# Side-chain preferences of a minibinder against an archaeal DUF4145 protein

The target is a DUF4145 domain-containing protein from Archaea. Its binding site is a largely helical surface that mixes hydrophobic and charged side chains, and the starting design is a 70-residue minibinder with two helices laid across it. Every structure and change in binding described here is predicted, not measured.

Target sequence: MISEREKVQIFLMEIQDIDDQINKQEHMRALRGMRALIEGLCKEICRINGFKIPENPKIPNLSGTLISNKIIDGHMKSWFDAFYSIANEAAHNVDSGNIIDPRPEMRNGVFNTTIEIGNLLILQLITKI

Starting design: DLNKESIKAAKDMLKVIQLAEENPDDPEIQKALKEGKKKFKKFVKKYGEKSKKEMDEHSDDFFKVFGLPQ

This is the structural model for those sequences.
């Protein structure tokens, strides 16, 4: 209960930060924030369902746990892995001062898909509360 | 275009969850939680089939543009 309250506050703050970063056109920072949010949501789904959290709790391993427990299907697993690769490249480029600005239609596609994945993960959370 | 409605839906759901956790014995807030869950489930169902179709249509383009394995 107390740890659930802290996690919901963290998720809400992360979404608000991502939304603000998108509005300020800080797109690569928004991708980094989305990676952190998805990792946090996957961990919380594992915790409330009693699934073992992987020792290296990054998106590929977390989504592997979720597919093994039928929370997601193979199509979603592929999107998690693709998103993780994109978000890691964005983080590297921001840290090294290289700004990658993909064309708006491709960027919006990544953001929209990631937002919908986030909502599917939130849907899983609300089934336990 | 960027789907701001989906971001708002996520925020609204989490805000109601937060309010319910802060007020576990308030029957009006517990009712708002139940109604909020129904609204969010309906929203996700309405847009879930569209989102899956969009993922399928764009998946090869994403892998190709970012040089990722297909």
């Amino acid at each position: 209960m107390i740890s659930e309250r802290e996690k919901v506050q963290i998720f809400l703050m992360e979404i608000q930060d991502i939304d603000d970063q998108i509005n300020k056109q800080e797109h690569m920072r928004a991708l980094r924030g989305m990676r952190a949010l998805i990792e946090g949501l996957c961990k919380e789904i594992c915790r409330i369902n009693g699934f073992k959290i992987p020792e290296n709790p990054k998106i590929p391993n977390l989504s592997g746990t979720l597919i093994s427990n039928k929370i997601i299907d193979g199509h979603m697993k592929s999107w998690f892995d693709a998103f993780y690769s994109i978000a890691n490249e964005a983080a590297h480029n921001v840290d090294s001062g290289n700004i990658i600005d993909p064309r708006p239609e491709m960027r919006n596609g990544v953001f929209n898909t990631t937002i919908e994945i986030g909502n599917l993960l939130i849907l899983q959370l609300i089934t336990k509360i | 275009d960027l789907n701001k409605e989906s971001i708002k839906a996520a925020k609204d759901m989490l805000k109601v969850i937060q309010l319910a956790e802060e007020n576990p014995d308030d029957p009006e807030i517990q009712k708002a939680l139940k109604e909020g869950k129904k609204k969010f489930k309906k929203f996700v169902k309405k847009y879930g089939e569209k989102s899956k179709k969009e993922m399928d249509e764009h998946s090869d383009d994403f892998f190709k543009v970012f040089g990722l394995p297909q």

Mutated positions always belong to the binder. Each round is compared with the current lead, initially the starting design.

## The first helix and its neighbors

Round 1 changes S to E at position 6, L to T at 14 and E to L at 21. It would seem that these mutations leave affinity far lower. The variant cannot be placed reliably, so its contacts are unknown. In the lead, S6 hydrogen-bonds to target E116, which a glutamate might repel, and L14 rests on target V8, F11, L12 and I122, which threonine might cover poorly. Neither explanation is isolated.

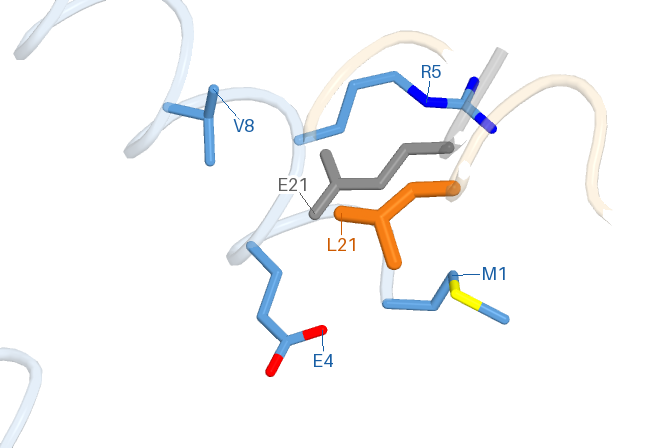
E to L at position 21, overlaid on the earlier pose near target E4, R5 and V8, with the old side chain gray, the new one orange and target residues blue. In every panel, a dashed line is a polar contact in that particular model; a bond that most other predictions lack is treated as absent in the text.

In round 2, L to F at position 2 makes predicted binding no different. The ring keeps leucine's contacts with target I22 and F111 and adds N112, so extra bulk appears tolerated but unrewarded.

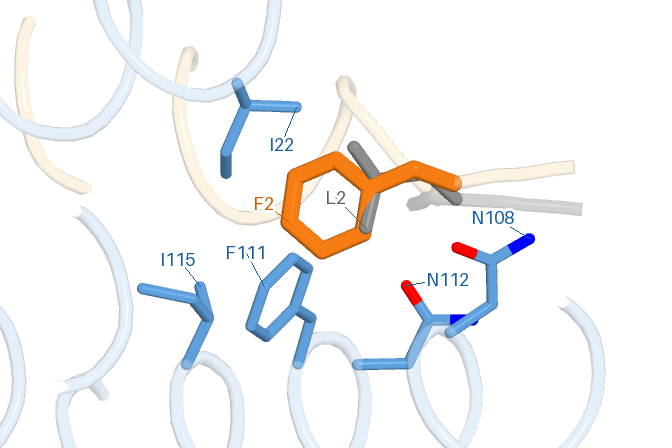
L to F at position 2, beside target I22, F111 and N112.

Round 3 combines K to E at position 15, I to L at 17 and M to L at 55. The predicted affinity class is unaltered. Position 15 touches target L12 with either charge. L17 adds target V8 to its contact with I129, while L55 keeps target W79 but loses T113. These small changes may offset one another.

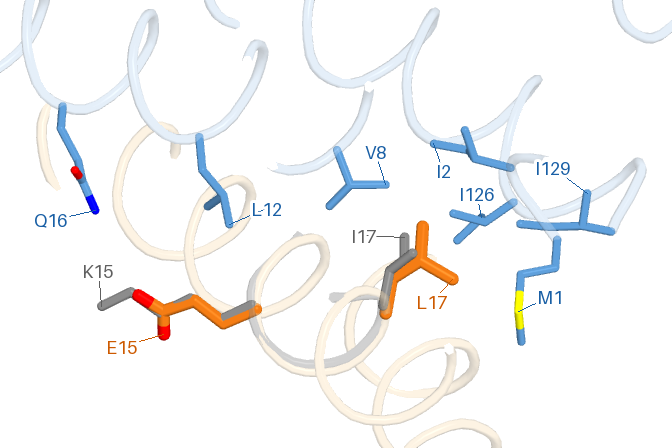
I to L at position 17 and K to E at 15, near target V8, L12 and I129.

In round 4, the modelled affinity conferred by A to H at position 10 trails that of the current lead. Alanine only grazes target I15, N119 and I122, whereas histidine contacts L12, I15 and N119 and hydrogen-bonds to N119. However, the binder shifts, and its first residues lose their hold on target I22 and N112. The ring is probably too large for this close approach.

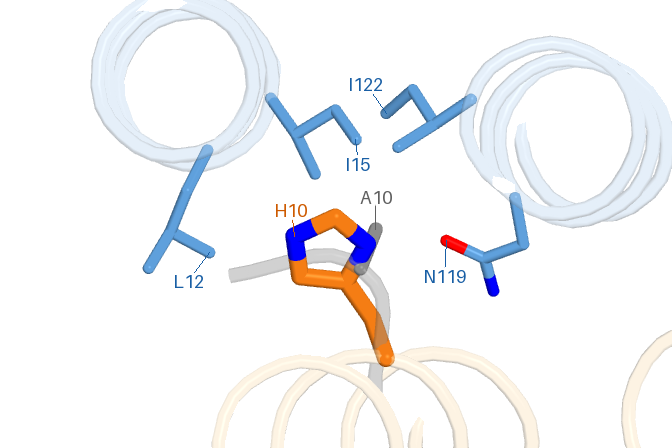
A to H at position 10, among target L12, I15, N119 and I122.

## Along the second helix

Round 5 changes F to I at position 40, V to Q at 44 and M to S at 55. Compared with the current lead, this set is predicted to reduce affinity sharply, and no dependable binding geometry emerges. In the lead, F40 covers target I122, L123 and I126, V44 meets L123, and M55 lies on W79. Smaller or more polar replacements plausibly weaken this hydrophobic face, although their separate effects are unknown.

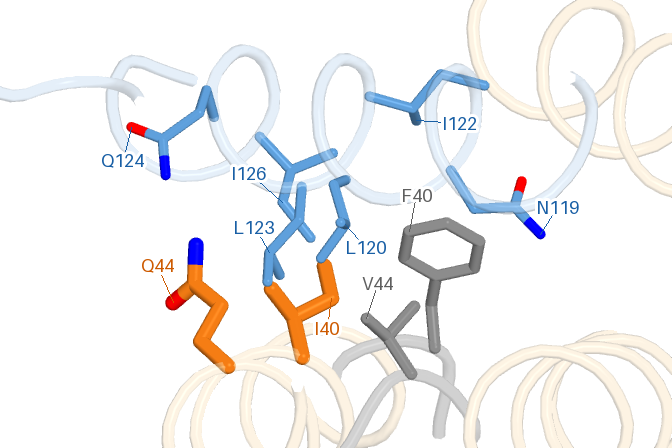
F to I at position 40 and V to Q at 44, overlaid on the earlier pose near target I122, L123 and I126.

In round 6, predicted binding after V to Y at position 44 is on par with that of the current lead. Tyrosine reaches beyond target L123 to N119 and L120, but the binder's N-terminus gives up contacts with target I22 and N112. The site seems to have room for a ring without net benefit.

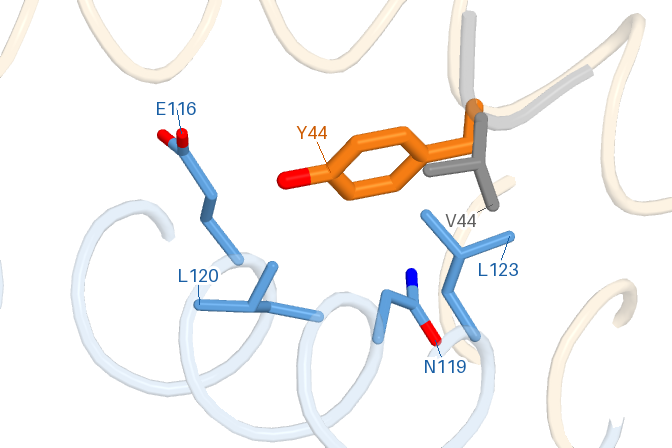
V to Y at position 44, against target N119, L120 and L123.

Round 7 changes D to N at position 26, G to E at 48 and F to W at 62. These mutations appear to leave predicted affinity higher, and the variant becomes the current lead. Positions 26 and 48 make no lasting target contact before or after. F62 lies on target W79 and V110, whereas W62 spans A82, I86, V110 and T113, and binder F66 gains target L31 and V110. Better filling of this hydrophobic patch is a likely explanation, though E48 could also stabilize the helix relative to glycine.

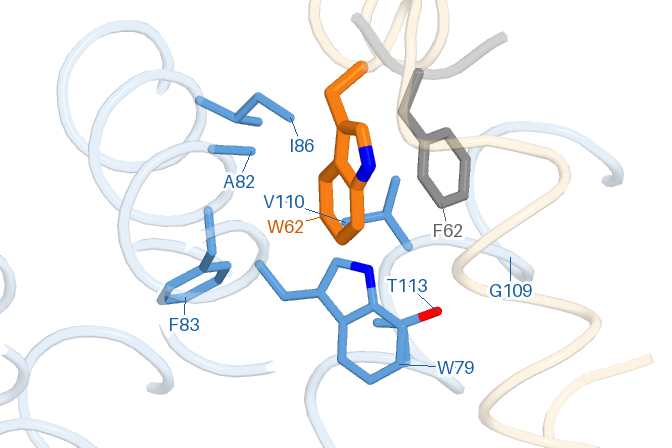
F to W at position 62, among target W79, A82, I86, V110 and T113.

In round 8, K to R at position 52, E to Y at 54 and F to V at 63 make no difference to computed binding. R52 forms a salt bridge with target D73 and Y54 reaches target G109, where their predecessors contribute little. V63 loosens the phenylalanine's contact with target S85. The changes either cancel or matter little.

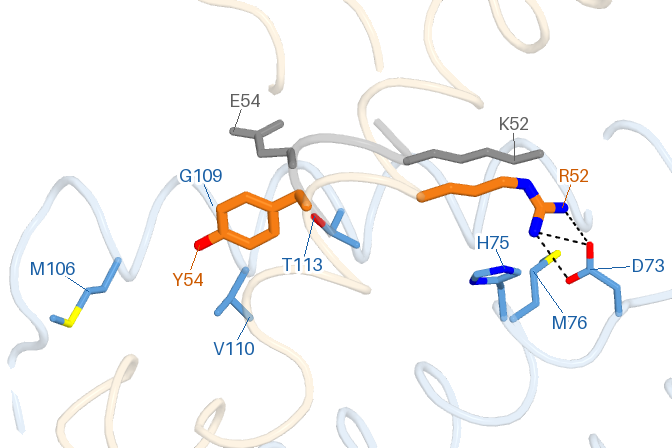
E to Y at position 54 and K to R at 52, near target D73, M76 and G109.

## The ends and middle of the interface

Round 9 combines L to G at position 2, E to W at 21 and F to I at 66. The predicted affinity class is severely compromised. W21 spreads from target R5 onto V8, I126 and I129. However, G2 loses target I22 and F111, and I66 leaves the patch that includes target L31, I86 and V110. Releasing both ends of the binder may outweigh the added packing.

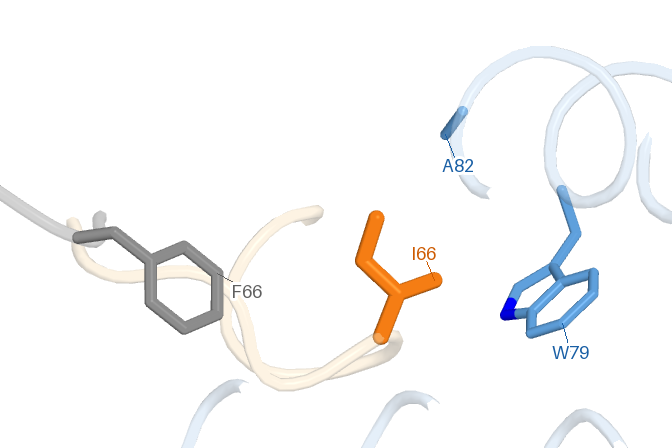
F to I at position 66, with the old binder overlaid on the new pose near target W79 and A82.

In round 10, the expected affinity conferred by F to Y at position 40 equals that of the current lead. The ring stays on target N119, I122 and L123, adds I126, and hydrogen-bonds to N119. Such bonds may only repay the cost of removing water from the hydroxyl.

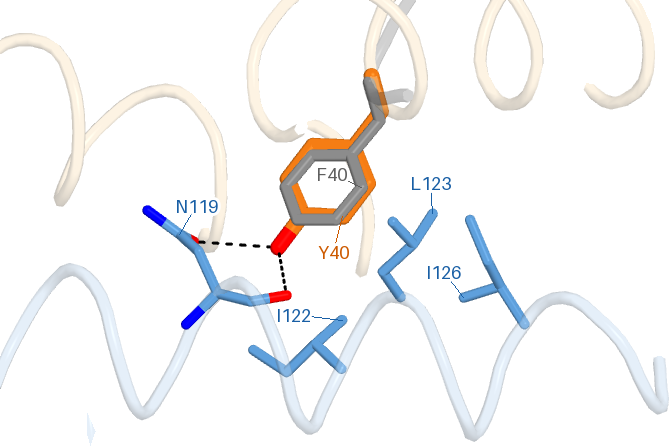
Position 40 changed from F to Y, beside target N119, I122, L123 and I126.

Round 11 changes L to H at position 2, I to F at 7 and V to A at 65. Together they are predicted to enhance affinity, and all are carried forward. H2 keeps target I22, loses F111 and hydrogen-bonds to D19. F7 extends isoleucine's contacts with target D19 and I115 to I15, I18 and I22, while A65 keeps target M106 but releases V110. Broader hydrophobic coverage and the new hydrogen bond could each contribute.

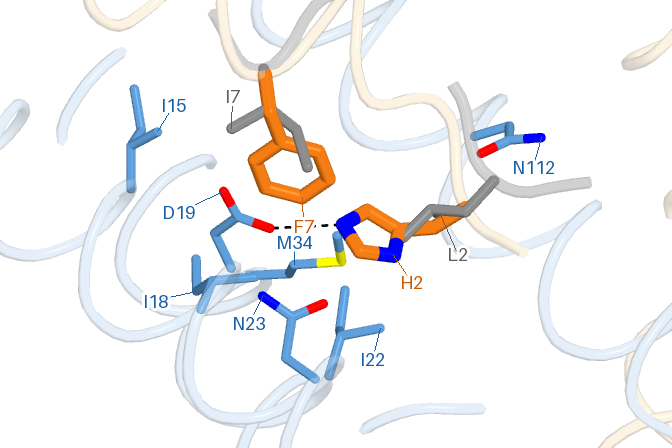
I to F at position 7 and L to H at 2, near target I15, I18, D19 and I22.

## The face of the first helix

In round 12, modelled binding after K to L at position 4, F to M at 7 and Q to Y at 18 is worse than that of the current lead. L4 cannot reproduce lysine's salt bridge with target D19 or its hydrogen bond to N23. M7 loses target I22, and H2 moves from target D19 and I22 to E116. Y18 gains target R5 and Q9, apparently too little to compensate.

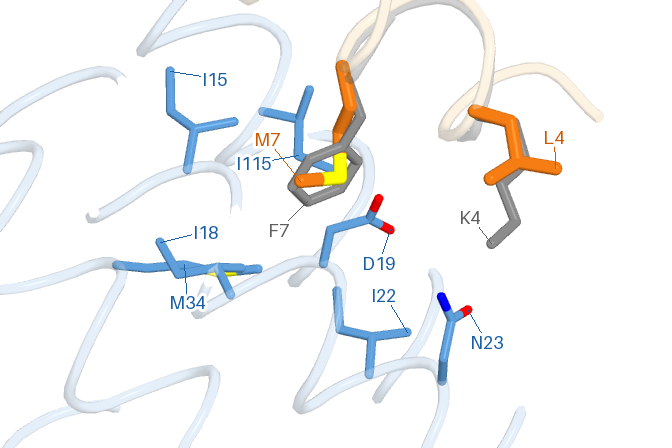
F to M at position 7 and K to L at 4, near target D19, I22 and N23.

Round 13 changes L to Y at position 14, K to R at 37 and S to G at 51. The models suggest that this leaves affinity far lower. The binder shifts, and Y14 lies on target R5, V8 and Q9, having left F11 and L12. R37 keeps a hydrogen bond to the backbone of target I129 but loses lysine's packing, and G51 loses the hydrogen bond to target E116. As in round 1, a more polar residue at 14 accompanies a large loss without being its proven cause.

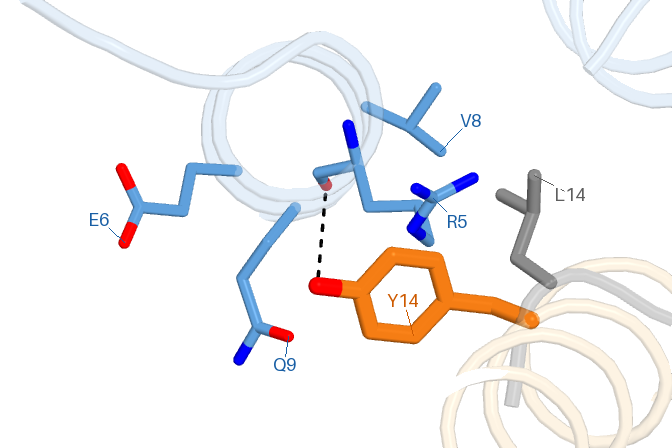
L to Y at position 14, with the old binder overlaid on the new pose near target R5, V8 and Q9.

In round 14, S to A at position 6 makes predicted binding stronger, and this variant becomes the current lead. Serine touches target I115 and has a backbone hydrogen bond with N119, whereas alanine simply rests against N119. The binder shifts: H2 leaves target D19 and I22 for E116, and N3 trades N112 for I115 and a hydrogen bond to N119. A small, nonpolar, helix-favoring residue may seat better here. Movement alone is an unlikely explanation, since round 13 involves similar changes.

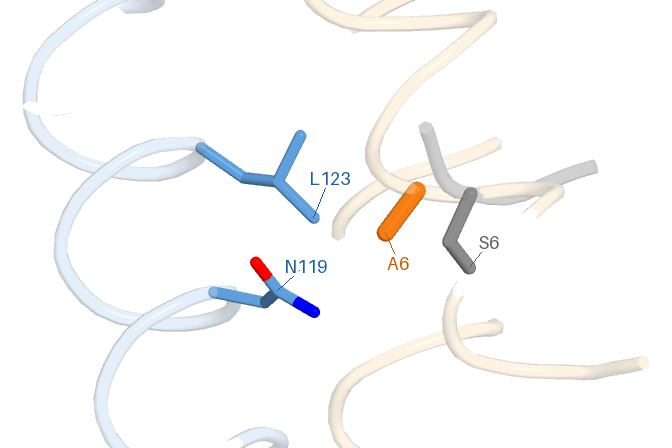
S to A at position 6, with the old binder overlaid on the new pose near target N119 and L123.

## Around target E116 and N119

Round 15 combines E to Y at position 54, M to L at 55 and F to L at 66. The computed affinity class is unaltered. Y54 removes a negative charge near target E116 and lies against N112, T113 and E116. L55 retains only target I117 from methionine's broad footprint, and L66 keeps target I86 while exchanging L31 and V110 for A82. Relief of repulsion may balance the lost packing.

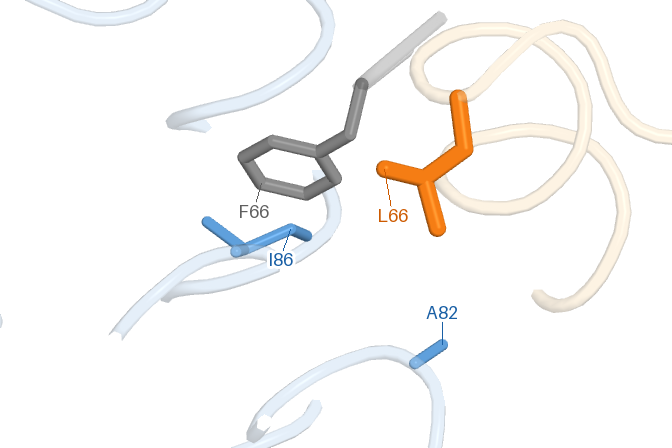
F to L at position 66, with the old binder overlaid on the new pose near target A82 and I86.

In round 16, the predicted affinity conferred by F to Q at position 7 matches that of the current lead. In the shifted pose, F7 lies on target L12 and Q16. Glutamine keeps L12 and hydrogen-bonds to target N119, suggesting that this arrangement does not require a ring.

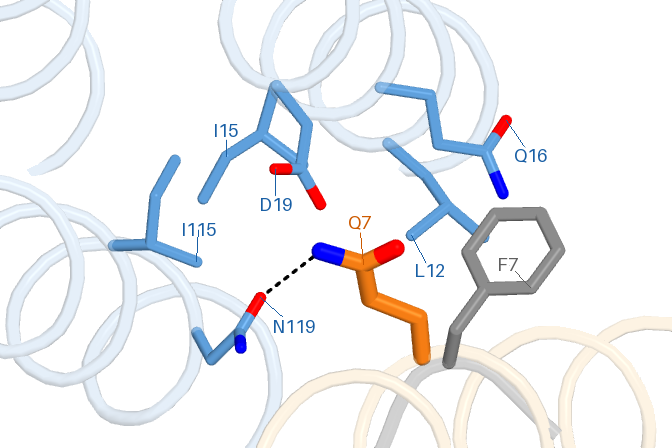
F to Q at position 7, near target L12, Q16 and N119.

Round 17 changes A to L at position 6, E to D at 54 and A to G at 65. Compared with the current lead, these mutations are predicted to reduce affinity. L6 reaches beyond target N119 to E116, L120 and L123, but binder N3 and Y47 lose their contacts with N119. D54 remains close to the like-charged target E116, and G65 only brushes target M106. Crowding at 6 and a less stable helix at 65 are both plausible causes.

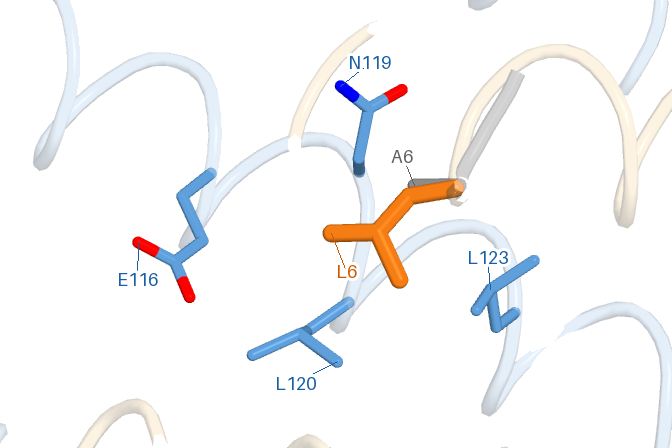
A to L at position 6, against target E116, N119, L120 and L123.

## What the target wants

The best design is the round 14 variant, predicted to bind far more strongly than the start. It carries H2, A6, F7, N26, E48, W62 and A65, and its modelled interface is confident.

Final design: DHNKEAFKAAKDMLKVIQLAEENPDNPEIQKALKEGKKKFKKFVKKYEEKSKKEMDEHSDDWFKAFGLPQ

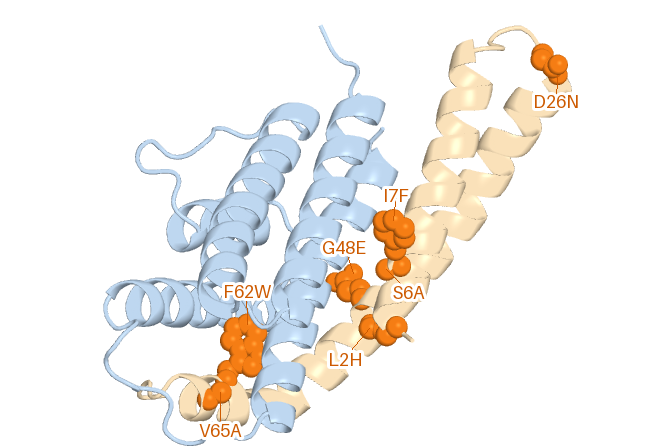
The final complex, with the target pale blue, the binder pale orange and side chains that differ from the start as orange spheres.

The predictions favor hydrophobic coverage along both binder helices. Binder W62 fills the patch formed by target W79, A82, F83, I86, V110 and T113, flanked by M55 and F66, either of which can be leucine in the combinations tried. Binder F40 and V44 cover the region around target L123, and each tolerates tyrosine. Binder L14 lies on target V8, Q9 and I126. Salt bridges from binder E21 to target R5 and from binder K52 to target D73 border these surfaces, though neither is tested alone.

Where the first helix approaches target N119 and L12, the predictions favor alanine at binder positions 6 and 10, and the gain at 6 is the only one traced to a single mutation. Position 7 accepts phenylalanine or glutamine in the final pose.

They disfavor histidine at 10 and, on evidence from combined mutations only, larger residues at 6, polar residues at 14, glycine at 2, 51 or 65, isoleucine at 66, and smaller or more polar residues across 40, 44 and 55. Extra contacts or hydrogen bonds alone do not reliably raise predicted affinity.